# Side-chain swaps in a minibinder against GrpE

The target was the protein GrpE from an Omnitrophica bacterium.

Target sequence: MRKKKEEKPILGPDEVSEDIALLKEKADKCDEYESKYLKVHAEYENTRRRLEKEKNDHMKFANENIIARLFPIMDNFDMAFVSMEKAEDKSAVMEGIKMVQKEFHKVLGDNGVEKISTEGQKFDPNFHEAVMMVETEEYPDGAIMEEVRSGYTLNGRLLRPAQVKIAKNDKG

Starting minibinder: HPDDLLEELEEKFAALLERFLEIPEDSGSDADALAYLFKIVDQFADVFSESPESDEAARLYDRFIRLLRRHRRH

This is the structural model for those sequences.
Amino acid sequence: MRKKKEEKPILGPDEVSEDIALLKEKADKCDEYESKYLKVHAEYENTRRRLEKEKNDHMKFANENIIARLFPIMDNFDMAFVSMEKAEDKSAVMEGIKMVQKEFHKVLGDNGVEKISTEGQKFDPNFHEAVMMVETEEYPDGAIMEEVRSGYTLNGRLLRPAQVKIAKNDKG
Amino acid sequence: HPDDLLEELEEKFAALLERFLEIPEDSGSDADALAYLFKIVDQFADVFSESPESDEAARLYDRFIRLLRRHRRH
């Protein structure tokens, strides 16, 4: 099936010029709408990304305040264990306390809370707070000798630094 | 959610109370370690509010409060 080529009326010079001006106006309007669309789309994507980040940060750190209220409790668990060890207490009460602390650490870990490592570590000011420097030859310079108070992170955010004693060793 | 975390921790706290109450009162436990345990329970009460979810939990809290008062007299 062959279609005839569409024939345009023969236009005078002024009519052709007016048709070209109208087509140019429509093309300029299309370009204007495309530019507005791209601008609105970019603004939408920027807003969407910002809102997603705010939502993710809110979800990641929603528990921060409640977890910080638990730190004194965790400190008292640690103090109970120090006392039990000094007294060589092997009672069922003390074994029960150890089990509950372990379960509490598990629940906190499942919620993104991690205890800051100190044993066998060098001092790192991003995670540790030095509360004492002890001159010694038994430890490398800057090594953590003792944890005085536990530190914690929530999903990688520092909530409380670990308080530590560090070695000063001029020979090493 | 904060409420989900608190609920999970309250369950572990109730389990602590149950295990503690099963232990004979004359077990010979270290007095300083018991003092830290009572402080831990008191601090949990401050965090978790005074709204136990069951009659079992309310009964455990009441038994523990009586035990606290007995130990505080010494």

All structures and effects on binding described here were computed, and are best read as plausible estimates rather than measurements.

## Round 1: Tyr36Met

Against the starting design, Tyr36Met was predicted to leave binding about unchanged, and it was not retained. In the binder's second helix, tyrosine had rested on target Asn76, Met79 and Ala80. Methionine kept only the two nonpolar partners, suggesting that hydrophobic contact mattered more than the ring.

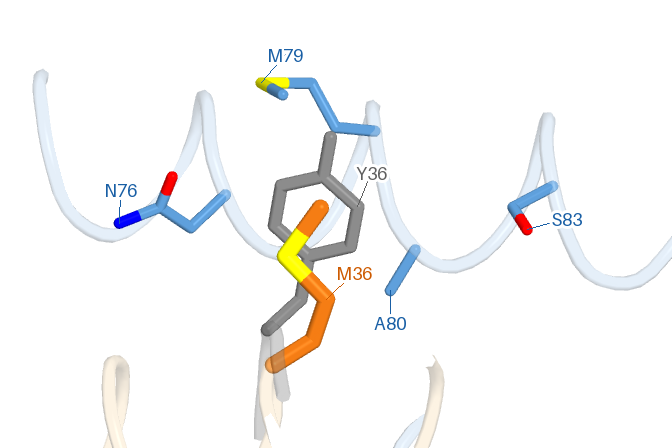
Tyr36Met beside target Asn76, Met79, Ala80 and Ser83, with the old side chain gray, the new one orange and target residues blue. Dashes in these pictures mark polar contacts in a single prediction; the text counts only contacts that most of the models share.

## Round 2: Leu37Trp/Gln43Trp

The binder carrying Leu37Trp/Gln43Trp showed a loss of predicted affinity and was set aside. In the second helix, Leu37 had touched target Ile97, while Gln43 lay against target Pro72 and Ile73 and hydrogen-bonded to Asn76. The variant could not be placed reliably, perhaps because one or both bulky rings did not fit.

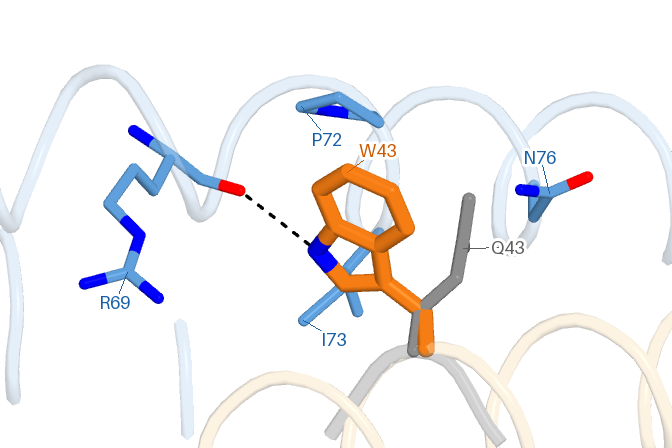
Gln43Trp with target Arg69, Pro72, Ile73 and Asn76.

## Round 3: Arg19Leu/Ser27Ile

With Arg19Leu/Ser27Ile, predicted affinity worsened greatly, and the starting design remained the running best. Arg19, in the binder's first helix, had leaned on target Met99, whereas Ser27, in a loop, had no stable partner. Both swaps made polar positions hydrophobic, but no dependable binding arrangement emerged to explain the loss.

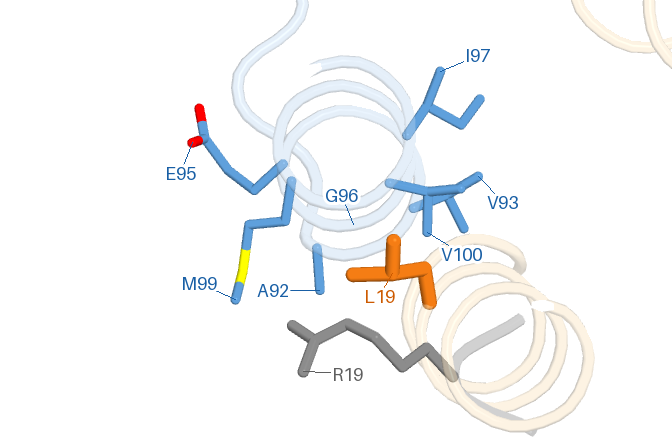
Arg19Leu overlaid on the earlier design's pose, near target Glu95, Gly96, Ile97 and Met99.

## Round 4: Lys12Ala/Ser51Glu

Lys12Ala/Ser51Glu gave a tighter predicted binder and became the running best. In the first helix, Lys12 had contacted target Val107 and formed a salt bridge with Glu103; alanine instead sat against target Phe104. Loop position 51 had no persistent contact before or after. Binder Arg19 gained target Gly96, and binder Ala33 and Leu37 gained target Ala80. The smaller side chain may have let the helices settle closer, although neither swap was tested alone.

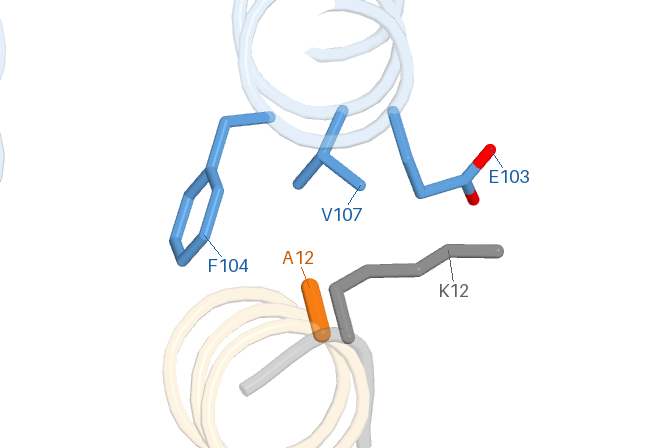
Lys12Ala with target Glu103, Phe104 and Val107.

## Round 5: Arg19Lys/Asp32Leu

With Arg19Lys/Asp32Leu, the running best was expected to remain the better binder, so it was kept. Lysine preserved the charge at position 19 but exchanged contact with target Gly96 for a glancing one with Met99. Leu32, in the second helix, met target Ser83 more fully than aspartate had. However, binder Asp30 lost its hydrogen bonds to target Ser83 and Asp89 and its contact with Ala87, a plausible source of the decline.

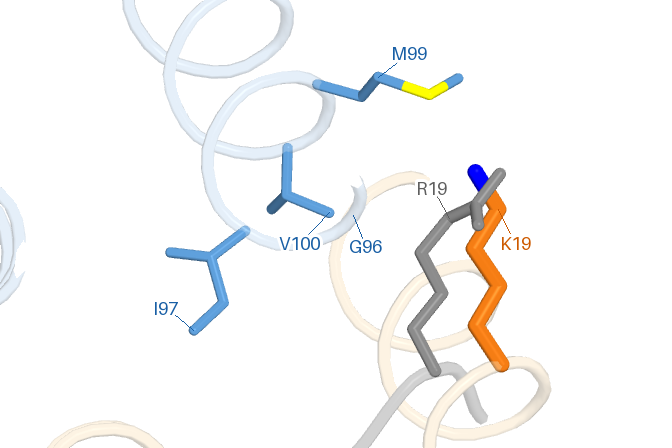
Arg19Lys with target Gly96, Ile97, Met99 and Val100.

## Round 6: Leu16Val/Phe44Ser

Predicted binding after Leu16Val/Phe44Ser was worse than that of the running best, and the pair was dropped. Valine, in the first helix, still reached target Val100. In the second helix, Phe44 had covered target Ile73 and Phe104, while serine only grazed Ile73. Binder Phe13 picked up target Phe104, but the Gly96 and Ala80 contacts gained in round 4 disappeared. Shrinking both residues together may have removed too much packing.

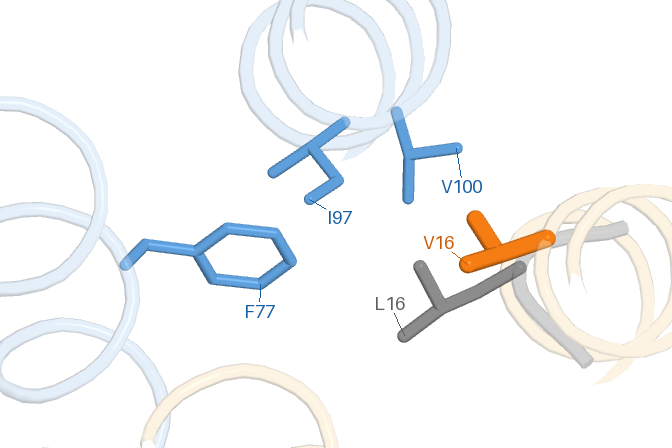
Leu16Val with target Phe77, Ile97 and Val100.

## Round 7: Leu9Met/Ala33Leu

Leu9Met/Ala33Leu was predicted to make a poorer binder and was discarded. Leu9, in the first helix, had spanned target Leu70, Phe104 and Val107; methionine reached only Leu70. Leu33 added target Met84 to its Ala80 contact, but binder Leu37 lost Ala80, and binder Asp30 lost target Ala87 and Asp89. Either thinner packing at 9 or crowding at 33 could have been responsible.

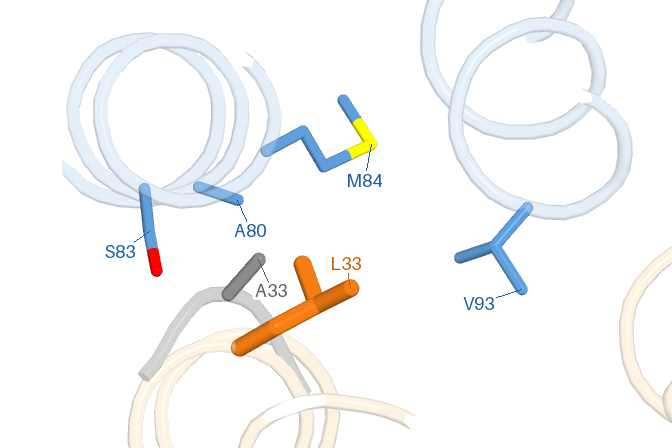
Ala33Leu with target Ala80, Ser83, Met84 and Val93.

## Round 8: Arg19Glu

The binder carrying Arg19Glu showed lower computed affinity, so arginine stayed. Unlike arginine on target Gly96, glutamate found no lasting partner, and binder Ala33 lost target Ala80. Together with the leucine and lysine variants, this suggested that arginine's reach was useful, though only this round isolated the position.

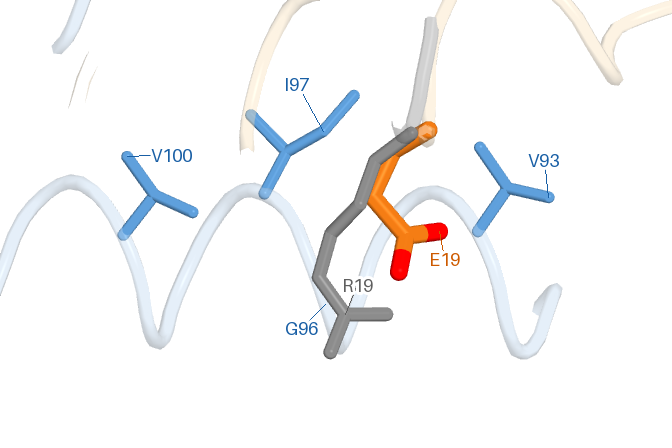
Arg19Glu with target Val93, Gly96, Ile97 and Val100.

## Round 9: Asp32Glu/Phe44Tyr

For Asp32Glu/Phe44Tyr, predicted affinity fell sharply, and neither swap was kept. Asp32 had only brushed target Ser83, while Phe44 had lain on target Ile73 and Phe104. Tyrosine's added hydroxyl may have fitted poorly in that nonpolar site, but the modelled complex was too uncertain to assign a cause.

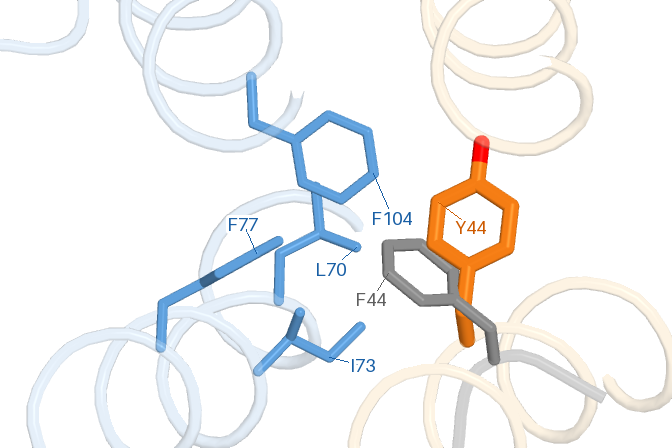
Phe44Tyr with target Leu70, Ile73, Phe77 and Phe104.

## Round 10: His1Ser/Val47Ile

His1Ser/Val47Ile yielded a tighter predicted binder and replaced the running best. The binder's first residue skimmed target Asn63 in both forms. In the second helix, Val47 had hardly reached target Arg69 and Ile73, whereas the longer isoleucine rested against Arg69. That may have helped, but the swaps were not separated, and binder Leu9 and Leu37 lost target Val107 and Ala80, respectively.

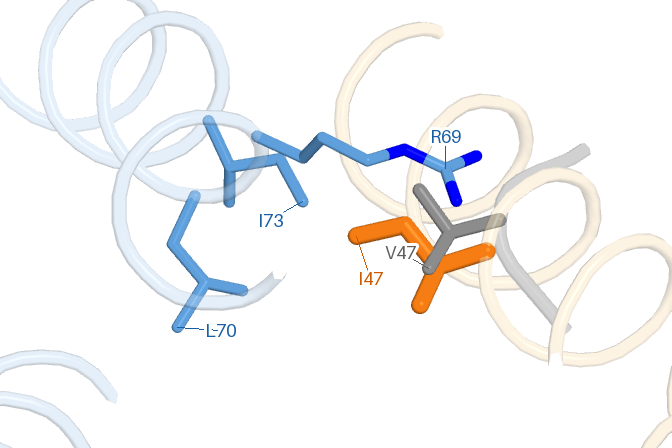
Val47Ile with target Arg69, Leu70 and Ile73.

## Round 11: Leu5Asn

Leu5Asn was expected to leave the running best ahead and was not adopted. Early in the first helix, leucine had contacted target Asn63, Ile66 and Ile67. Asparagine met only the polar Asn63 and Asn111, while binder Leu6 and Glu8 lost target Ile66 and Val107, respectively. The isoleucines apparently needed a nonpolar partner.

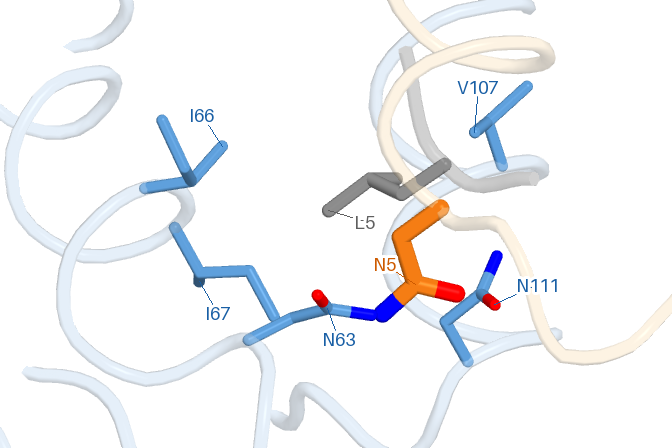
Leu5Asn with target Asn63, Ile66, Ile67, Val107 and Asn111.

## Round 12: Pro2Ala/Lys39Arg

Modelled binding after Pro2Ala/Lys39Arg was about on par with the running best, which stood. At the start of the first helix, alanine traded proline's contact with target Ala62 for a backbone hydrogen bond to Asn63, and binder Leu5 lost target Ile66. In the second helix, Arg39 lay against target Asn76 as lysine had. These small changes may have balanced out.

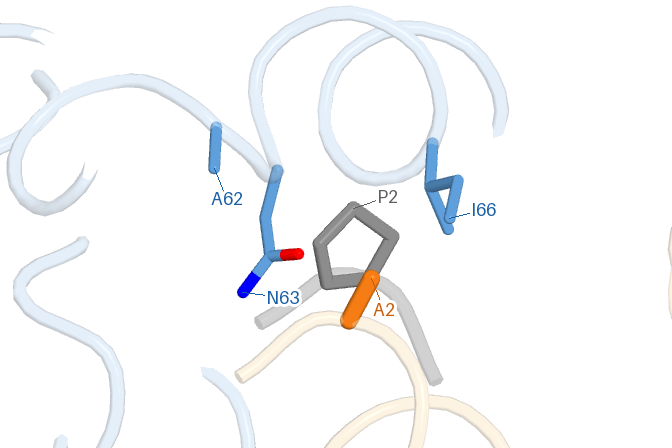
Pro2Ala with target Ala62, Asn63 and Ile66.

## Round 13: Leu5His/Leu37Ile

Leu5His/Leu37Ile was predicted to weaken binding and was not carried forward. His5 hydrogen-bonded to target Asn111 but gave up leucine's packing on Asn63, Ile66 and Ile67. Ile37 kept target Ile97 and added Met94. Binder Phe20 also gained Ile97, while binder Glu8 and Arg19 lost target Val107 and Gly96, respectively. As in round 11, a polar residue at 5 was the likely liability, though here it was not isolated.

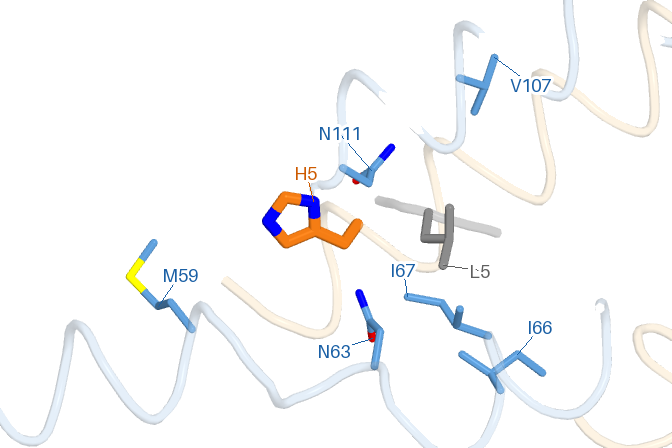
Leu5His with target Asn63, Ile66, Ile67 and Asn111.

## Round 14: Leu5Phe/Glu8Leu

The binder carrying Leu5Phe/Glu8Leu showed essentially no change in predicted affinity, and the running best was retained. Phe5 kept leucine's partners and extended to target Val107, Leu108 and Asn111, and binder Leu37 regained target Ala80. One turn along, Leu8 kept target Val107 and removed a like-charge pairing with Asp110, but forfeited glutamate's hydrogen bond to Asn111. The broader packing brought no clear benefit, possibly because of that lost bond.

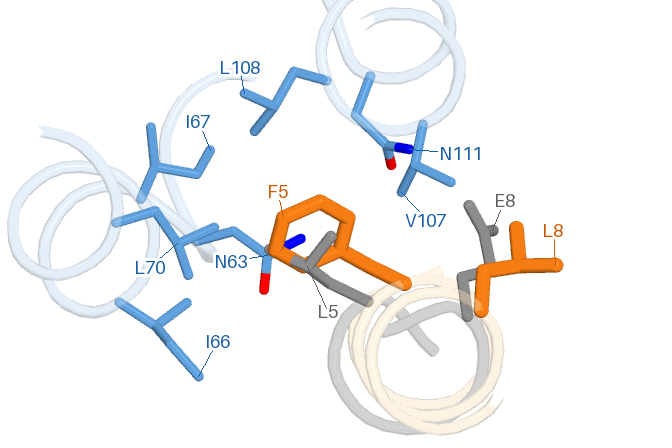
Leu5Phe/Glu8Leu with target Asn63, Ile66, Ile67, Val107, Leu108 and Asn111.

## Round 15: Leu34Gln

With Leu34Gln, predicted affinity was roughly maintained, and the swap was not kept. Neither side chain at this second-helix position engaged the target consistently, which probably explained the tolerance.

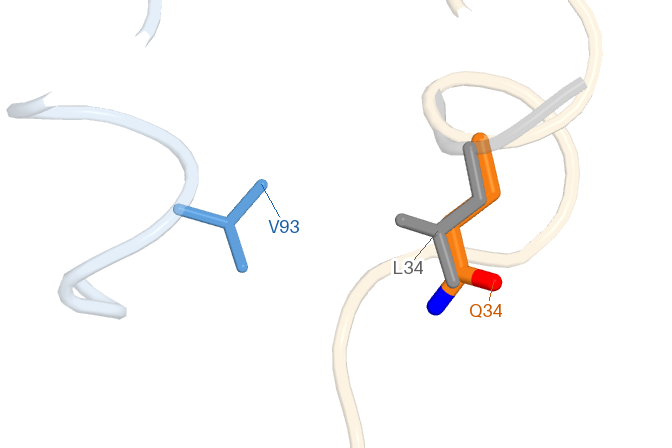
Leu34Gln with target Val93.

## Round 16: Phe44Ser

Phe44Ser produced a tighter predicted binder and became the running best. Phenylalanine had occupied target Leu70, Ile73 and Phe104, while serine scarcely reached Ile73. Binder Phe13 took up target Leu70 and Ile73, and binder Leu9 regained target Val107, although binder Leu6, Glu8 and Ile47 lost packing contacts. Removing the ring may have let Phe13 fill the site. The same swap had fared worse in round 6, so either Leu16Val or the absence of His1Ser/Val47Ile presumably made the difference.

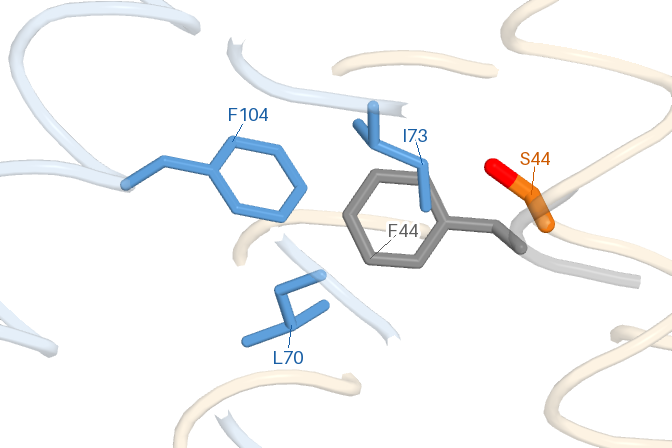
Phe44Ser with target Leu70, Ile73 and Phe104.

## The final design and the target's preferences

The best design overall carried His1Ser/Lys12Ala/Phe44Ser/Val47Ile/Ser51Glu. It was predicted to bind far better than the start, with a confidently modelled interface.

Final minibinder: SPDDLLEELEEAFAALLERFLEIPEDSGSDADALAYLFKIVDQSADIFSEEPESDEAARLYDRFIRLLRRHRRH

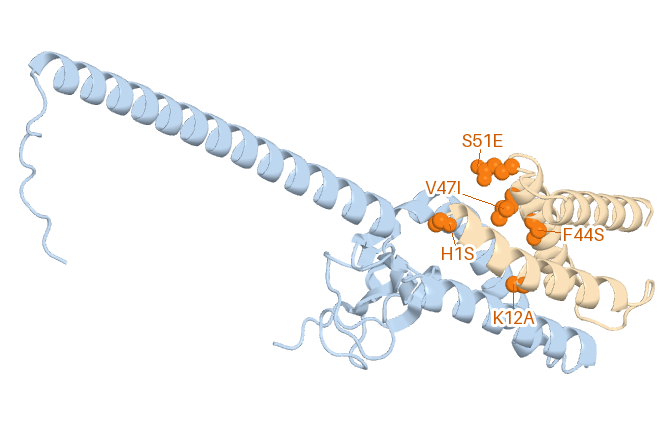
The final complex, with the target pale blue, the binder pale orange and side chains that differ from the start as orange spheres.

The predictions favored nonpolar cover along the target's helices. In the binder's first helix, this meant leucine or phenylalanine at 5 against target Ile66 and Ile67, Leu9 and Phe13 on target Leu70 and Phe104, and Leu16 on target Phe77 and Val100. In the second, binder Tyr36, Leu37, Ile40 and Ile47 covered target Met79, Ile97, Phe77 and Leu70, respectively. The best design had small residues at binder positions 12, 33 and 44, with serine at 44 favored alongside Leu16 and Ile47.

Polar residues completed the modelled interface: binder Glu8, Asp30 and Gln43 hydrogen-bonded to target Asn111, Ser83 and Asn76, respectively, and binder Glu50 formed a salt bridge with target Arg69. Arginine was preferred at binder position 19, over target Gly96 and Ile97.

The predictions argued against polar residues at binder position 5 and against replacing Arg19. Less certainly, because the swaps were paired, they disfavored shortening Leu16, methionine at 9, leucine at 33, tryptophan at 37 or 43, tyrosine at 44, and changes that pulled Asp30 from its partners.